The target is a bacterial DUF1844 domain-containing protein.

Target sequence: MSRDQDDFFSNLITFSTFILSLNTAALIHLGELPDPITNKKEINLLLAKQTIDTIEMLKEKTKGNLTLDEERLLNTILYELKLKFLKVAD

Starting nanobody binder, numbered sequentially along the chain: QVQLQESGGGLVQAGESLRLSCAASGGTSRLKAYGWFRQAPGKEREFVASINTIFGDTYAMDFVKGRFTISRDNSKNTLYLQMNSLKPEDTAVYYCAADENPTRAVFGIGFDYWGQGTQVTVSS

Modelled complex:
Amino acid sequence: MSRDQDDFFSNLITFSTFILSLNTAALIHLGELPDPITNKKEINLLLAKQTIDTIEMLKEKTKGNLTLDEERLLNTILYELKLKFLKVAD
Amino acid sequence: QVQLQESGGGLVQAGESLRLSCAASGGTSRLKAYGWFRQAPGKEREFVASINTIFGDTYAMDFVKGRFTISRDNSKNTLYLQMNSLKPEDTAVYYCAADENPTRAVFGIGFDYWGQGTQVTVSS
Repeated sequence: MSRDQDDFFSNLITFSTFILSLNTAALIHLGELPDPITNKKEINLLLAKQTIDTIEMLKEKTKGNLTLDEERLLNTILYELKLKFLKVAD
Repeated sequence: QVQLQESGGGLVQAGESLRLSCAASGGTSRLKAYGWFRQAPGKEREFVASINTIFGDTYAMDFVKGRFTISRDNSKNTLYLQMNSLKPEDTAVYYCAADENPTRAVFGIGFDYWGQGTQVTVSS
């Protein structure tokens, strides 16, 4: 088994990689990234908000149980996604 | 027209608490950001705290951290500022502000709608 395969699976299953996958989903719904199936950029504010609210819920459920790096990533992602949402919803 | 009316100001002793209210009317469904500002004699108006209606996030300056709490009652279209542990340097006219652009809450600048202000005086 190659070392690259072990690293790949290691990186796929962490709190940080899960949060980053939600960040990508939110950016797709905000029209920042193309939908990987349709290859189009389309805004869906309902789904964007649902994804952001999911990340916020995870922040509450993990309160007091994150490493410093995990906490900083989560706070940065929420700040940037919420600001982007507010600009698009304007 | 959007109208904002502050109330709840007055004279208090240092260490006491005061709750300011701001009643919003006149097409308030468009308002996405609310904030409190203050202006002490001879000083520039300064941002105190804000809230957006989209996520409900609040933002506050460090000088009031832990002492002042902004909140909003959506059913009454009323914005609040709970001020605890008041100090003489908190003496100022306090203004309610609102805006249709929710990013105003994040940056604490650029609000279009303003109230008349309410005086808060904190004696030593």

Every structure and binding outcome here is a model's prediction, not a measurement.

## Round 1: V106G and G108L

The starting binder is the first template. In its CDR3, V106 rests against target Y79 and L83, while G108 makes no lasting contact. With V106G and G108L, predicted affinity falls far below the template's. The model cannot place the variant reliably, and the template stays. Glycine removes a hydrophobic contact and leucine may restrict a flexible part of the loop, so either could be responsible.

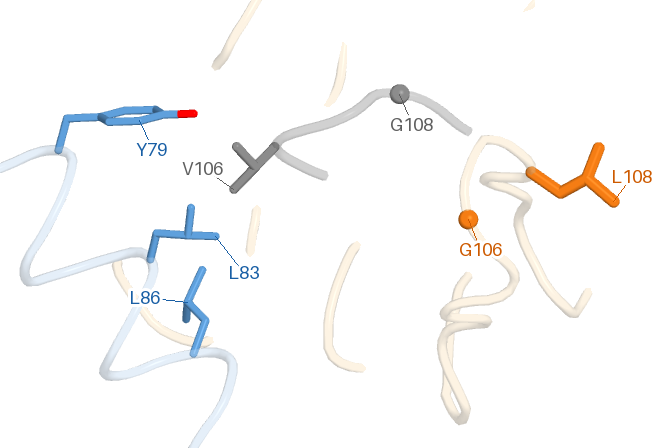
V106G and G108L overlaid on the template's pose near target Y79, L83 and L86, with old side chains gray, new ones orange and target residues blue. In every panel, a dashed line is a polar contact in that particular model; the text counts only contacts that most of the models share.

## Round 2: D57N and V106L

Binder D57, in CDR2, lies against target K82 and forms a salt bridge with it, while V106 touches Y79 and L83. Against the template, D57N with V106L is predicted to be much worse. No dependable pose emerges, and both are dropped. Asparagine keeps roughly the shape of aspartate but lacks the charge that attracts lysine, and leucine may not fit where valine does.

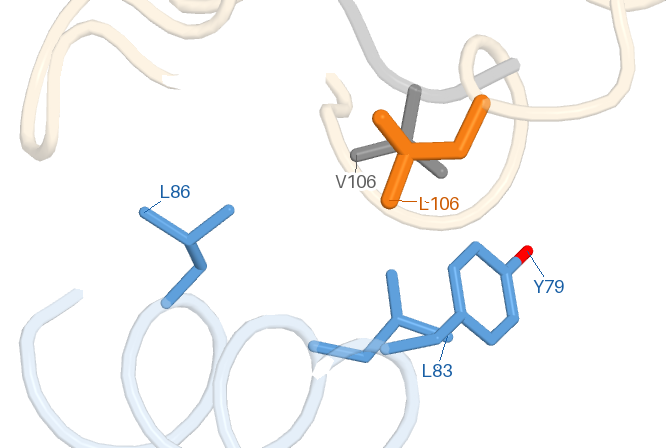
V106L beside target Y79, L83 and L86.

## Round 3: N101D and P102L

In CDR3, N101 contacts target D90 and P102 sits on target L86. With N101D and P102L in place, the binder is predicted to underperform the template by a wide margin. Its position is uncertain, and the pair is discarded. Two neighboring aspartates would be expected to repel, and losing proline may loosen the loop.

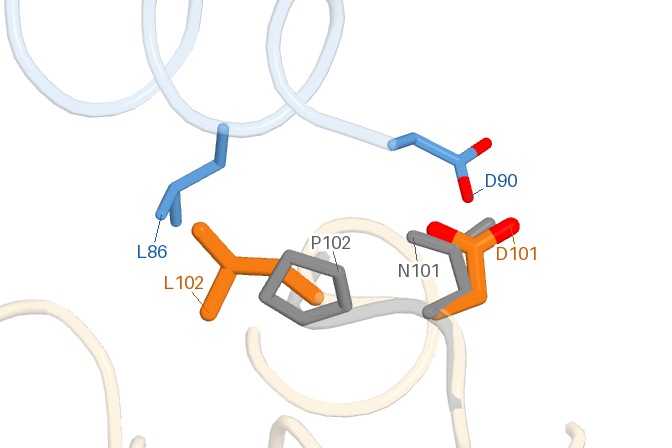
P102L and N101D overlaid on the template's pose, with target L86 and D90.

## Round 4: D57I and V106F

These substitutions replace the binder's charged partner for target K82 and its valine against Y79 and L83. The D57I, V106F variant shows sharply reduced predicted binding. It has no reliable pose and is set aside. Isoleucine cannot form a salt bridge, and an aromatic ring may need more room than this site offers.

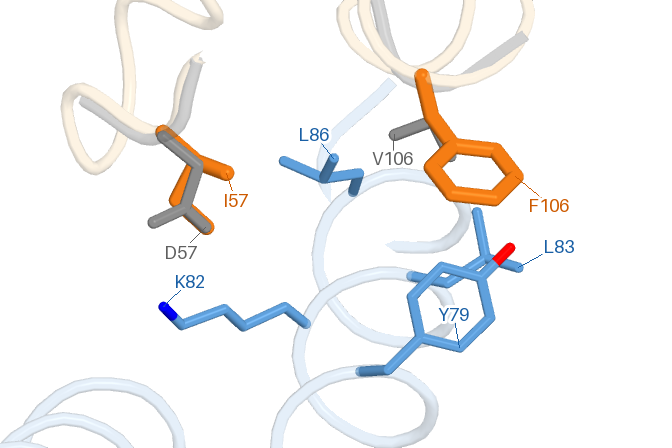
V106F and D57I overlaid on the template's pose, with target Y79, K82, L83 and L86.

## Round 5: I54V and V106D

Here I54V is examined with V106D. Binder I54, in CDR2, leans on target F85 and L86, and V106 on Y79 and L83. Predicted binding is greatly diminished. The model settles on no clear complex, so the template stands. I54V trims just one carbon, whereas V106D puts a charge against hydrophobic side chains, making it the likelier, though unproven, culprit.

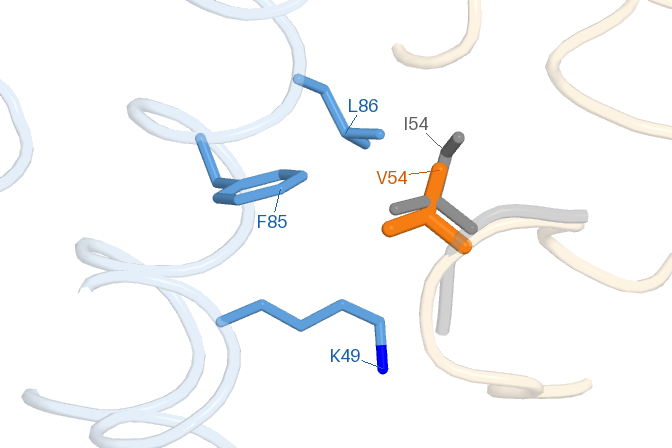
I54V beside target K49, F85 and L86.

## Round 6: R30S and N52Q

Binder R30, in CDR1, has no persistent target contact, and N52, in CDR2, only grazes target L86. The binder with R30S and N52Q should bind much more avidly than the template, according to the model. S30 also makes no lasting contact, but Q52 now rests against L86. Glutamine's extra methylene plausibly supplies the reach, although an indirect effect of R30S cannot be excluded. This variant becomes the template.

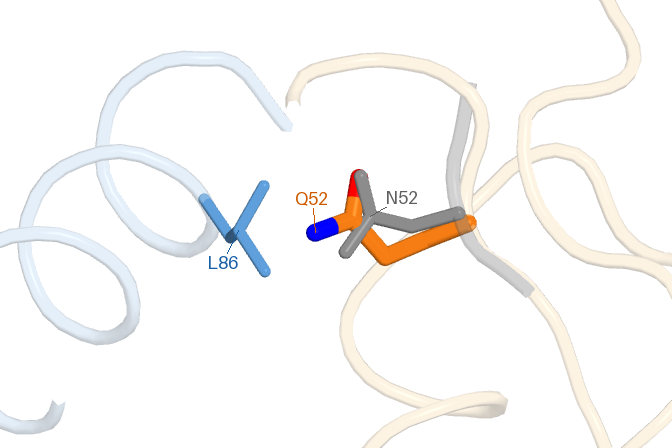
N52Q beside target L86.

## Round 7: I54V and D57F

Binder I54 contacts target F85 and L86, and D57 pairs with K82. With I54V and D57F, predicted affinity drops steeply relative to the template. The variant cannot be placed with confidence, and neither substitution is kept. Phenylalanine adds bulk while removing the charge, which again suggests, without isolating it, that the salt bridge matters.

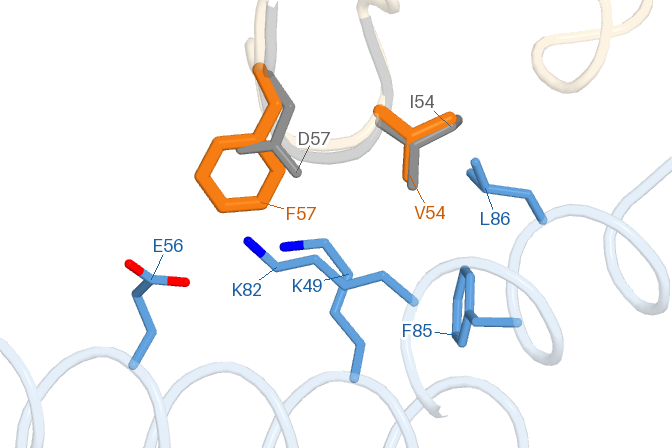
D57F and I54V overlaid on the template's pose, with target K49, E56, K82, F85 and L86.

## Round 8: P102F and T103W

Binder P102 and T103 both lie on target L86, and T103 also reaches K87. Compared with the template, P102F with T103W is predicted to be far worse. There is no trustworthy pose, and the template is unchanged. Two large aromatics probably crowd a stretch where compact residues let CDR3 approach the target helix.

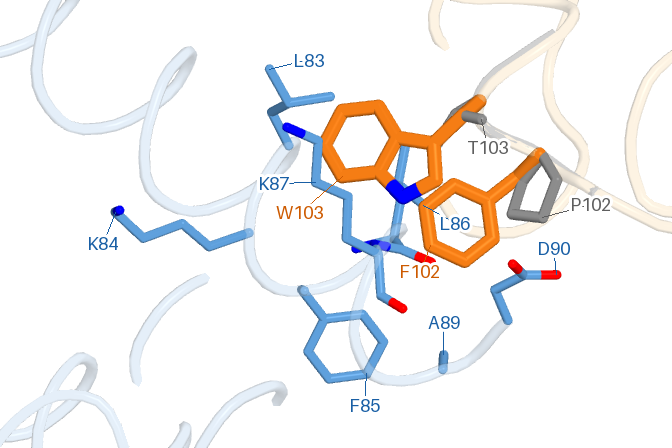
T103W and P102F overlaid on the template's pose, with target residues including L83, L86, K87 and D90.

## Round 9: I54V and V106I

Binder I54 touches target F85 and L86, while V106 touches Y79 and L83. With I54V and V106I in place, the binder is predicted to underperform the template. Both new residues keep those contacts, and I106 adds L86. However, binder T103 loses target K87, and binder D57 comes close to the like-charged target E56. A shift in seating may cost more than the added contact returns, and the pair is dropped. Since a pose survives here with I54V, its partners in rounds 5 and 7 look more responsible for those larger losses.

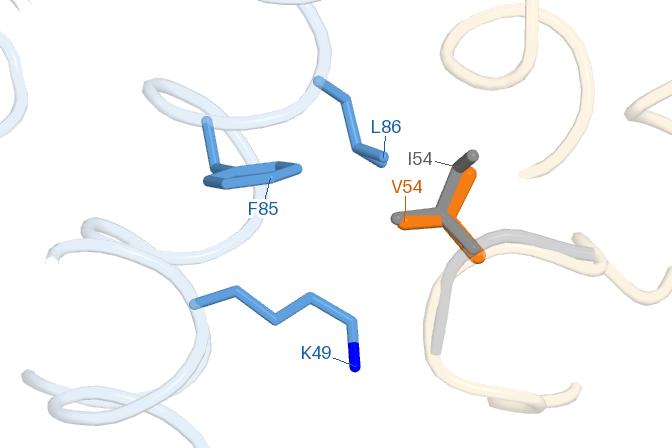
I54V with target K49, F85 and L86.

## Round 10: P102I and F107G

In CDR3, P102 rests on target L86 and F107 on target L83. The P102I, F107G variant shows greatly reduced predicted binding. It finds no convincing pose and is not carried forward. Isoleucine is hydrophobic but lacks proline's backbone constraint, and glycine adds further freedom, so the loop may lose its shape.

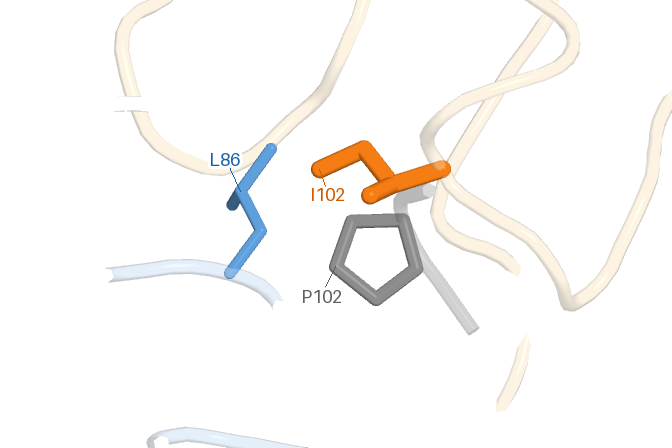
P102I beside target L86.

## Round 11: N101T and P102V

Here N101T and P102V are examined. In the template, N101 touches and hydrogen-bonds to target D90, and P102 contacts target L86. Binding is predicted to be severely diminished. The pose is unresolved, and the template remains. Threonine may not reproduce the hydrogen bond, and valine, though close to proline in size, cannot restrain the backbone in the same way.

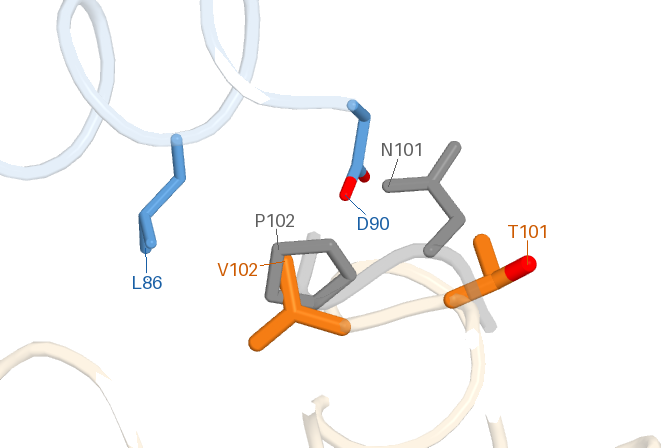
P102V and N101T beside target L86 and D90.

## Round 12: K32V and I54E

Binder K32, in CDR1, just brushes target A89, while I54 sits on F85 and L86. The binder with K32V and I54E is expected to bind far less avidly than the template. No reliable complex is modelled, and both are discarded. Burying glutamate against phenylalanine and leucine is probably costly, though K32V may contribute.

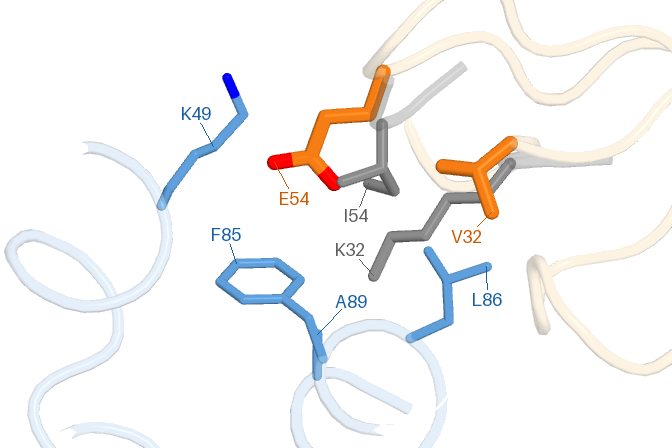
I54E and K32V overlaid on the template's pose, with target K49, F85, L86 and A89.

## Round 13: I54L and F107D

Binder I54 lies against target F85 and L86, and F107 against L83. With I54L and F107D, predicted affinity roughly matches the template's. L54 keeps both hydrophobic contacts, while D107 makes no steady contact. Unless the two effects cancel, leucine is an adequate replacement and the F107 ring is dispensable, which would point toward P102I in round 10. With no clear gain, the template stays.

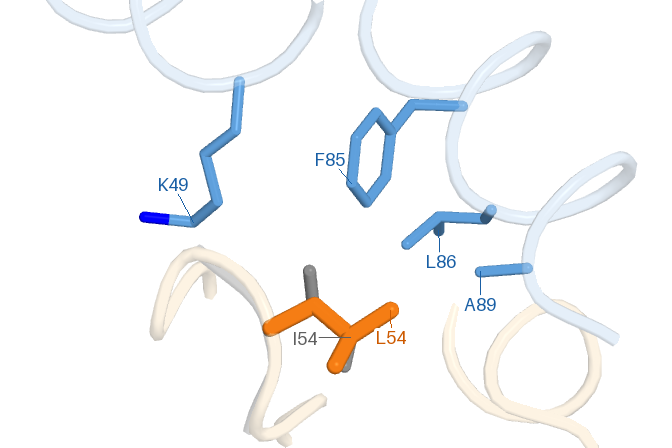
I54L beside target K49, F85, L86 and A89.

## Round 14: F55Y and D57G

In CDR2, F55 nestles among target K49, I52, K82, F85 and L86, and D57 pairs with K82. Against the template, F55Y with D57G is predicted to be much worse. The model gives no firm placement, and the pair is dropped. Tyrosine may force a hydroxyl into a largely nonpolar pocket, while glycine gives up the salt bridge.

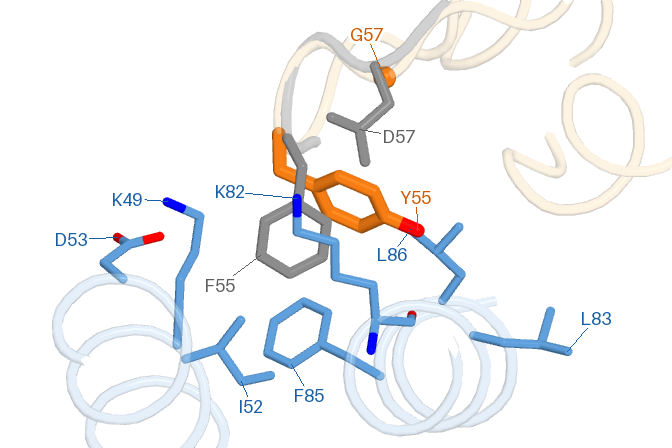
F55Y and D57G overlaid on the template's pose, with target residues including K49, I52, K82, F85 and L86.

## Round 15: Q52D and N101R

Binder Q52 rests on target L86, and N101 contacts and hydrogen-bonds to target D90. With Q52D and N101R in place, the binder is predicted to outperform the template. D52 only skims L86, and R101 lies against D90 without the earlier hydrogen bond. Elsewhere, binder I54 gains target K49, P102 gains A89, and T103 gains a backbone hydrogen bond to D90, while F107 leaves L83.

Arginine's positive charge may suit the acidic end of the target, although no salt bridge is modelled and neither substitution is tested alone. Close packing at position 52 appears not to be essential. Both substitutions enter the template.

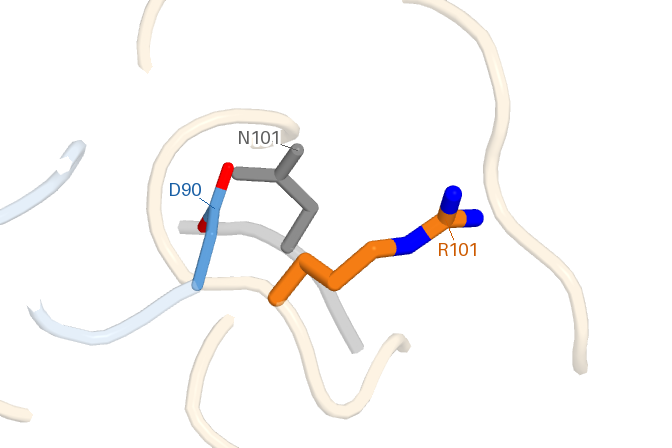
N101R beside target D90.

## Round 16: I54H and F55Y

Binder I54 now touches target K49, F85 and L86, and F55 shares these while also reaching I52 and K82. The I54H, F55Y variant shows strongly reduced predicted binding. The binder adopts a different pose, in which neither new residue holds a target contact. Making both side chains more polar probably undoes the hydrophobic anchor, and the template is retained.

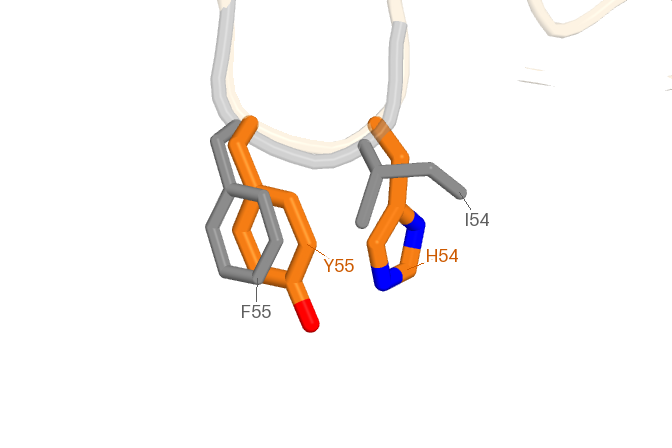
F55Y and I54H, with the template laid onto the variant's pose and no target residues drawn.

## Round 17: Y59G and T103P

Here Y59G and T103P are examined. Binder Y59, in CDR2, lightly touches target L86. T103 contacts L86, K87 and D90, with hydrogen bonds to D90 that include one through the backbone. Predicted binding is greatly diminished. No dependable pose remains, and neither is kept. Proline has no hydroxyl or backbone NH to donate to D90, and losing tyrosine may also weaken CDR2's support.

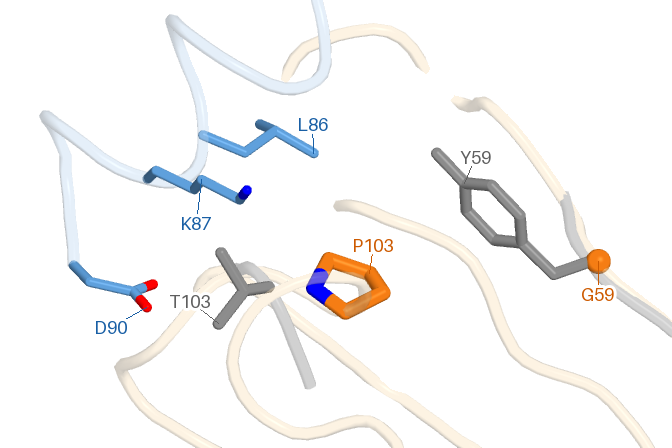
T103P and Y59G overlaid on the template's pose, with target L86, K87 and D90.

## Round 18: D52W and F55L

Binder D52 makes marginal contact with target L86, while F55 sits among K49, I52, K82, F85 and L86. The binder with D52W and F55L is expected to bind much less avidly than the template. Its placement is uncertain, and the template stands. Tryptophan may be too large for position 52, and leucine may fill the pocket less well than a flat ring.

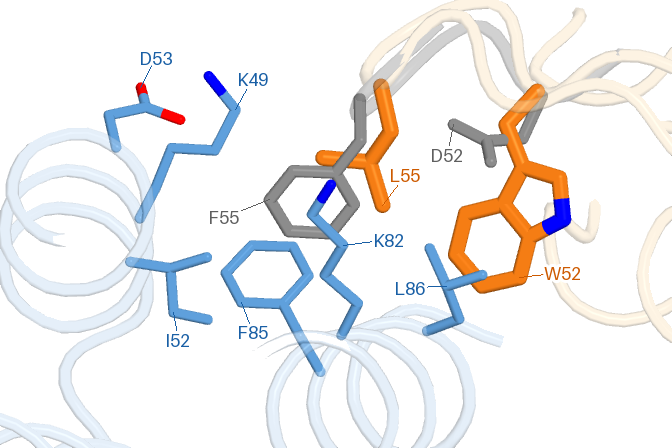
F55L and D52W overlaid on the template's pose, with target residues including K49, I52, K82, F85 and L86.

## The resulting design

The best design comes from round 15 and carries R30S, N52D (by way of glutamine) and N101R. It is predicted to bind far better than the starting binder, with a confidently modelled interface.

Final sequence: QVQLQESGGGLVQAGESLRLSCAASGGTSSLKAYGWFRQAPGKEREFVASIDTIFGDTYAMDFVKGRFTISRDNSKNTLYLQMNSLKPEDTAVYYCAADERPTRAVFGIGFDYWGQGTQVTVSS

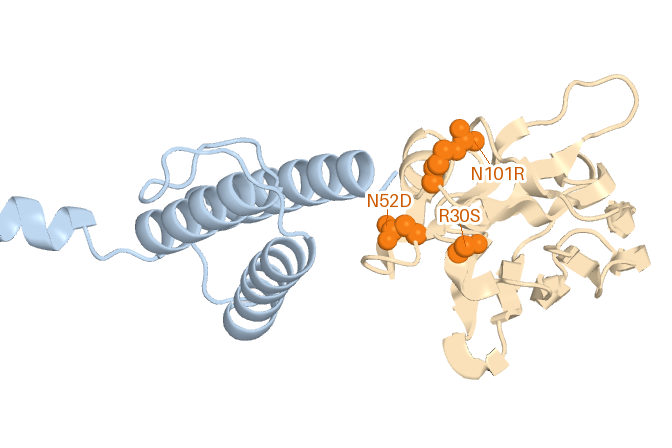
The whole final complex, with the target pale blue, the binder pale orange and side chains that differ from the start as orange spheres.

Because substitutions come in pairs, preferences at single positions are inferences. The predictions favor a hydrophobic CDR2 anchor around target F85 and L86, with phenylalanine at binder position 55 and isoleucine, or perhaps leucine, at 54. Beside it, they favor aspartate at 57 for the salt bridge to target K82.

In CDR3, they favor proline at 102 against target L86, A89 and D90, threonine at 103 to hydrogen-bond with D90, and a compact valine at 106 against L83. Both predicted gains come from altering peripheral positions (30, 52 and 101) while leaving this core intact, ending with serine, aspartate and arginine respectively. Binder F107 appears optional.

The predictions argue against polar or charged groups at 54, 55 and 106, an acid facing target D90, and bulky aromatics at 52, 102, 103 or 106. Every variant that gives up binder F55, D57, P102 or T103 is predicted to bind far worse.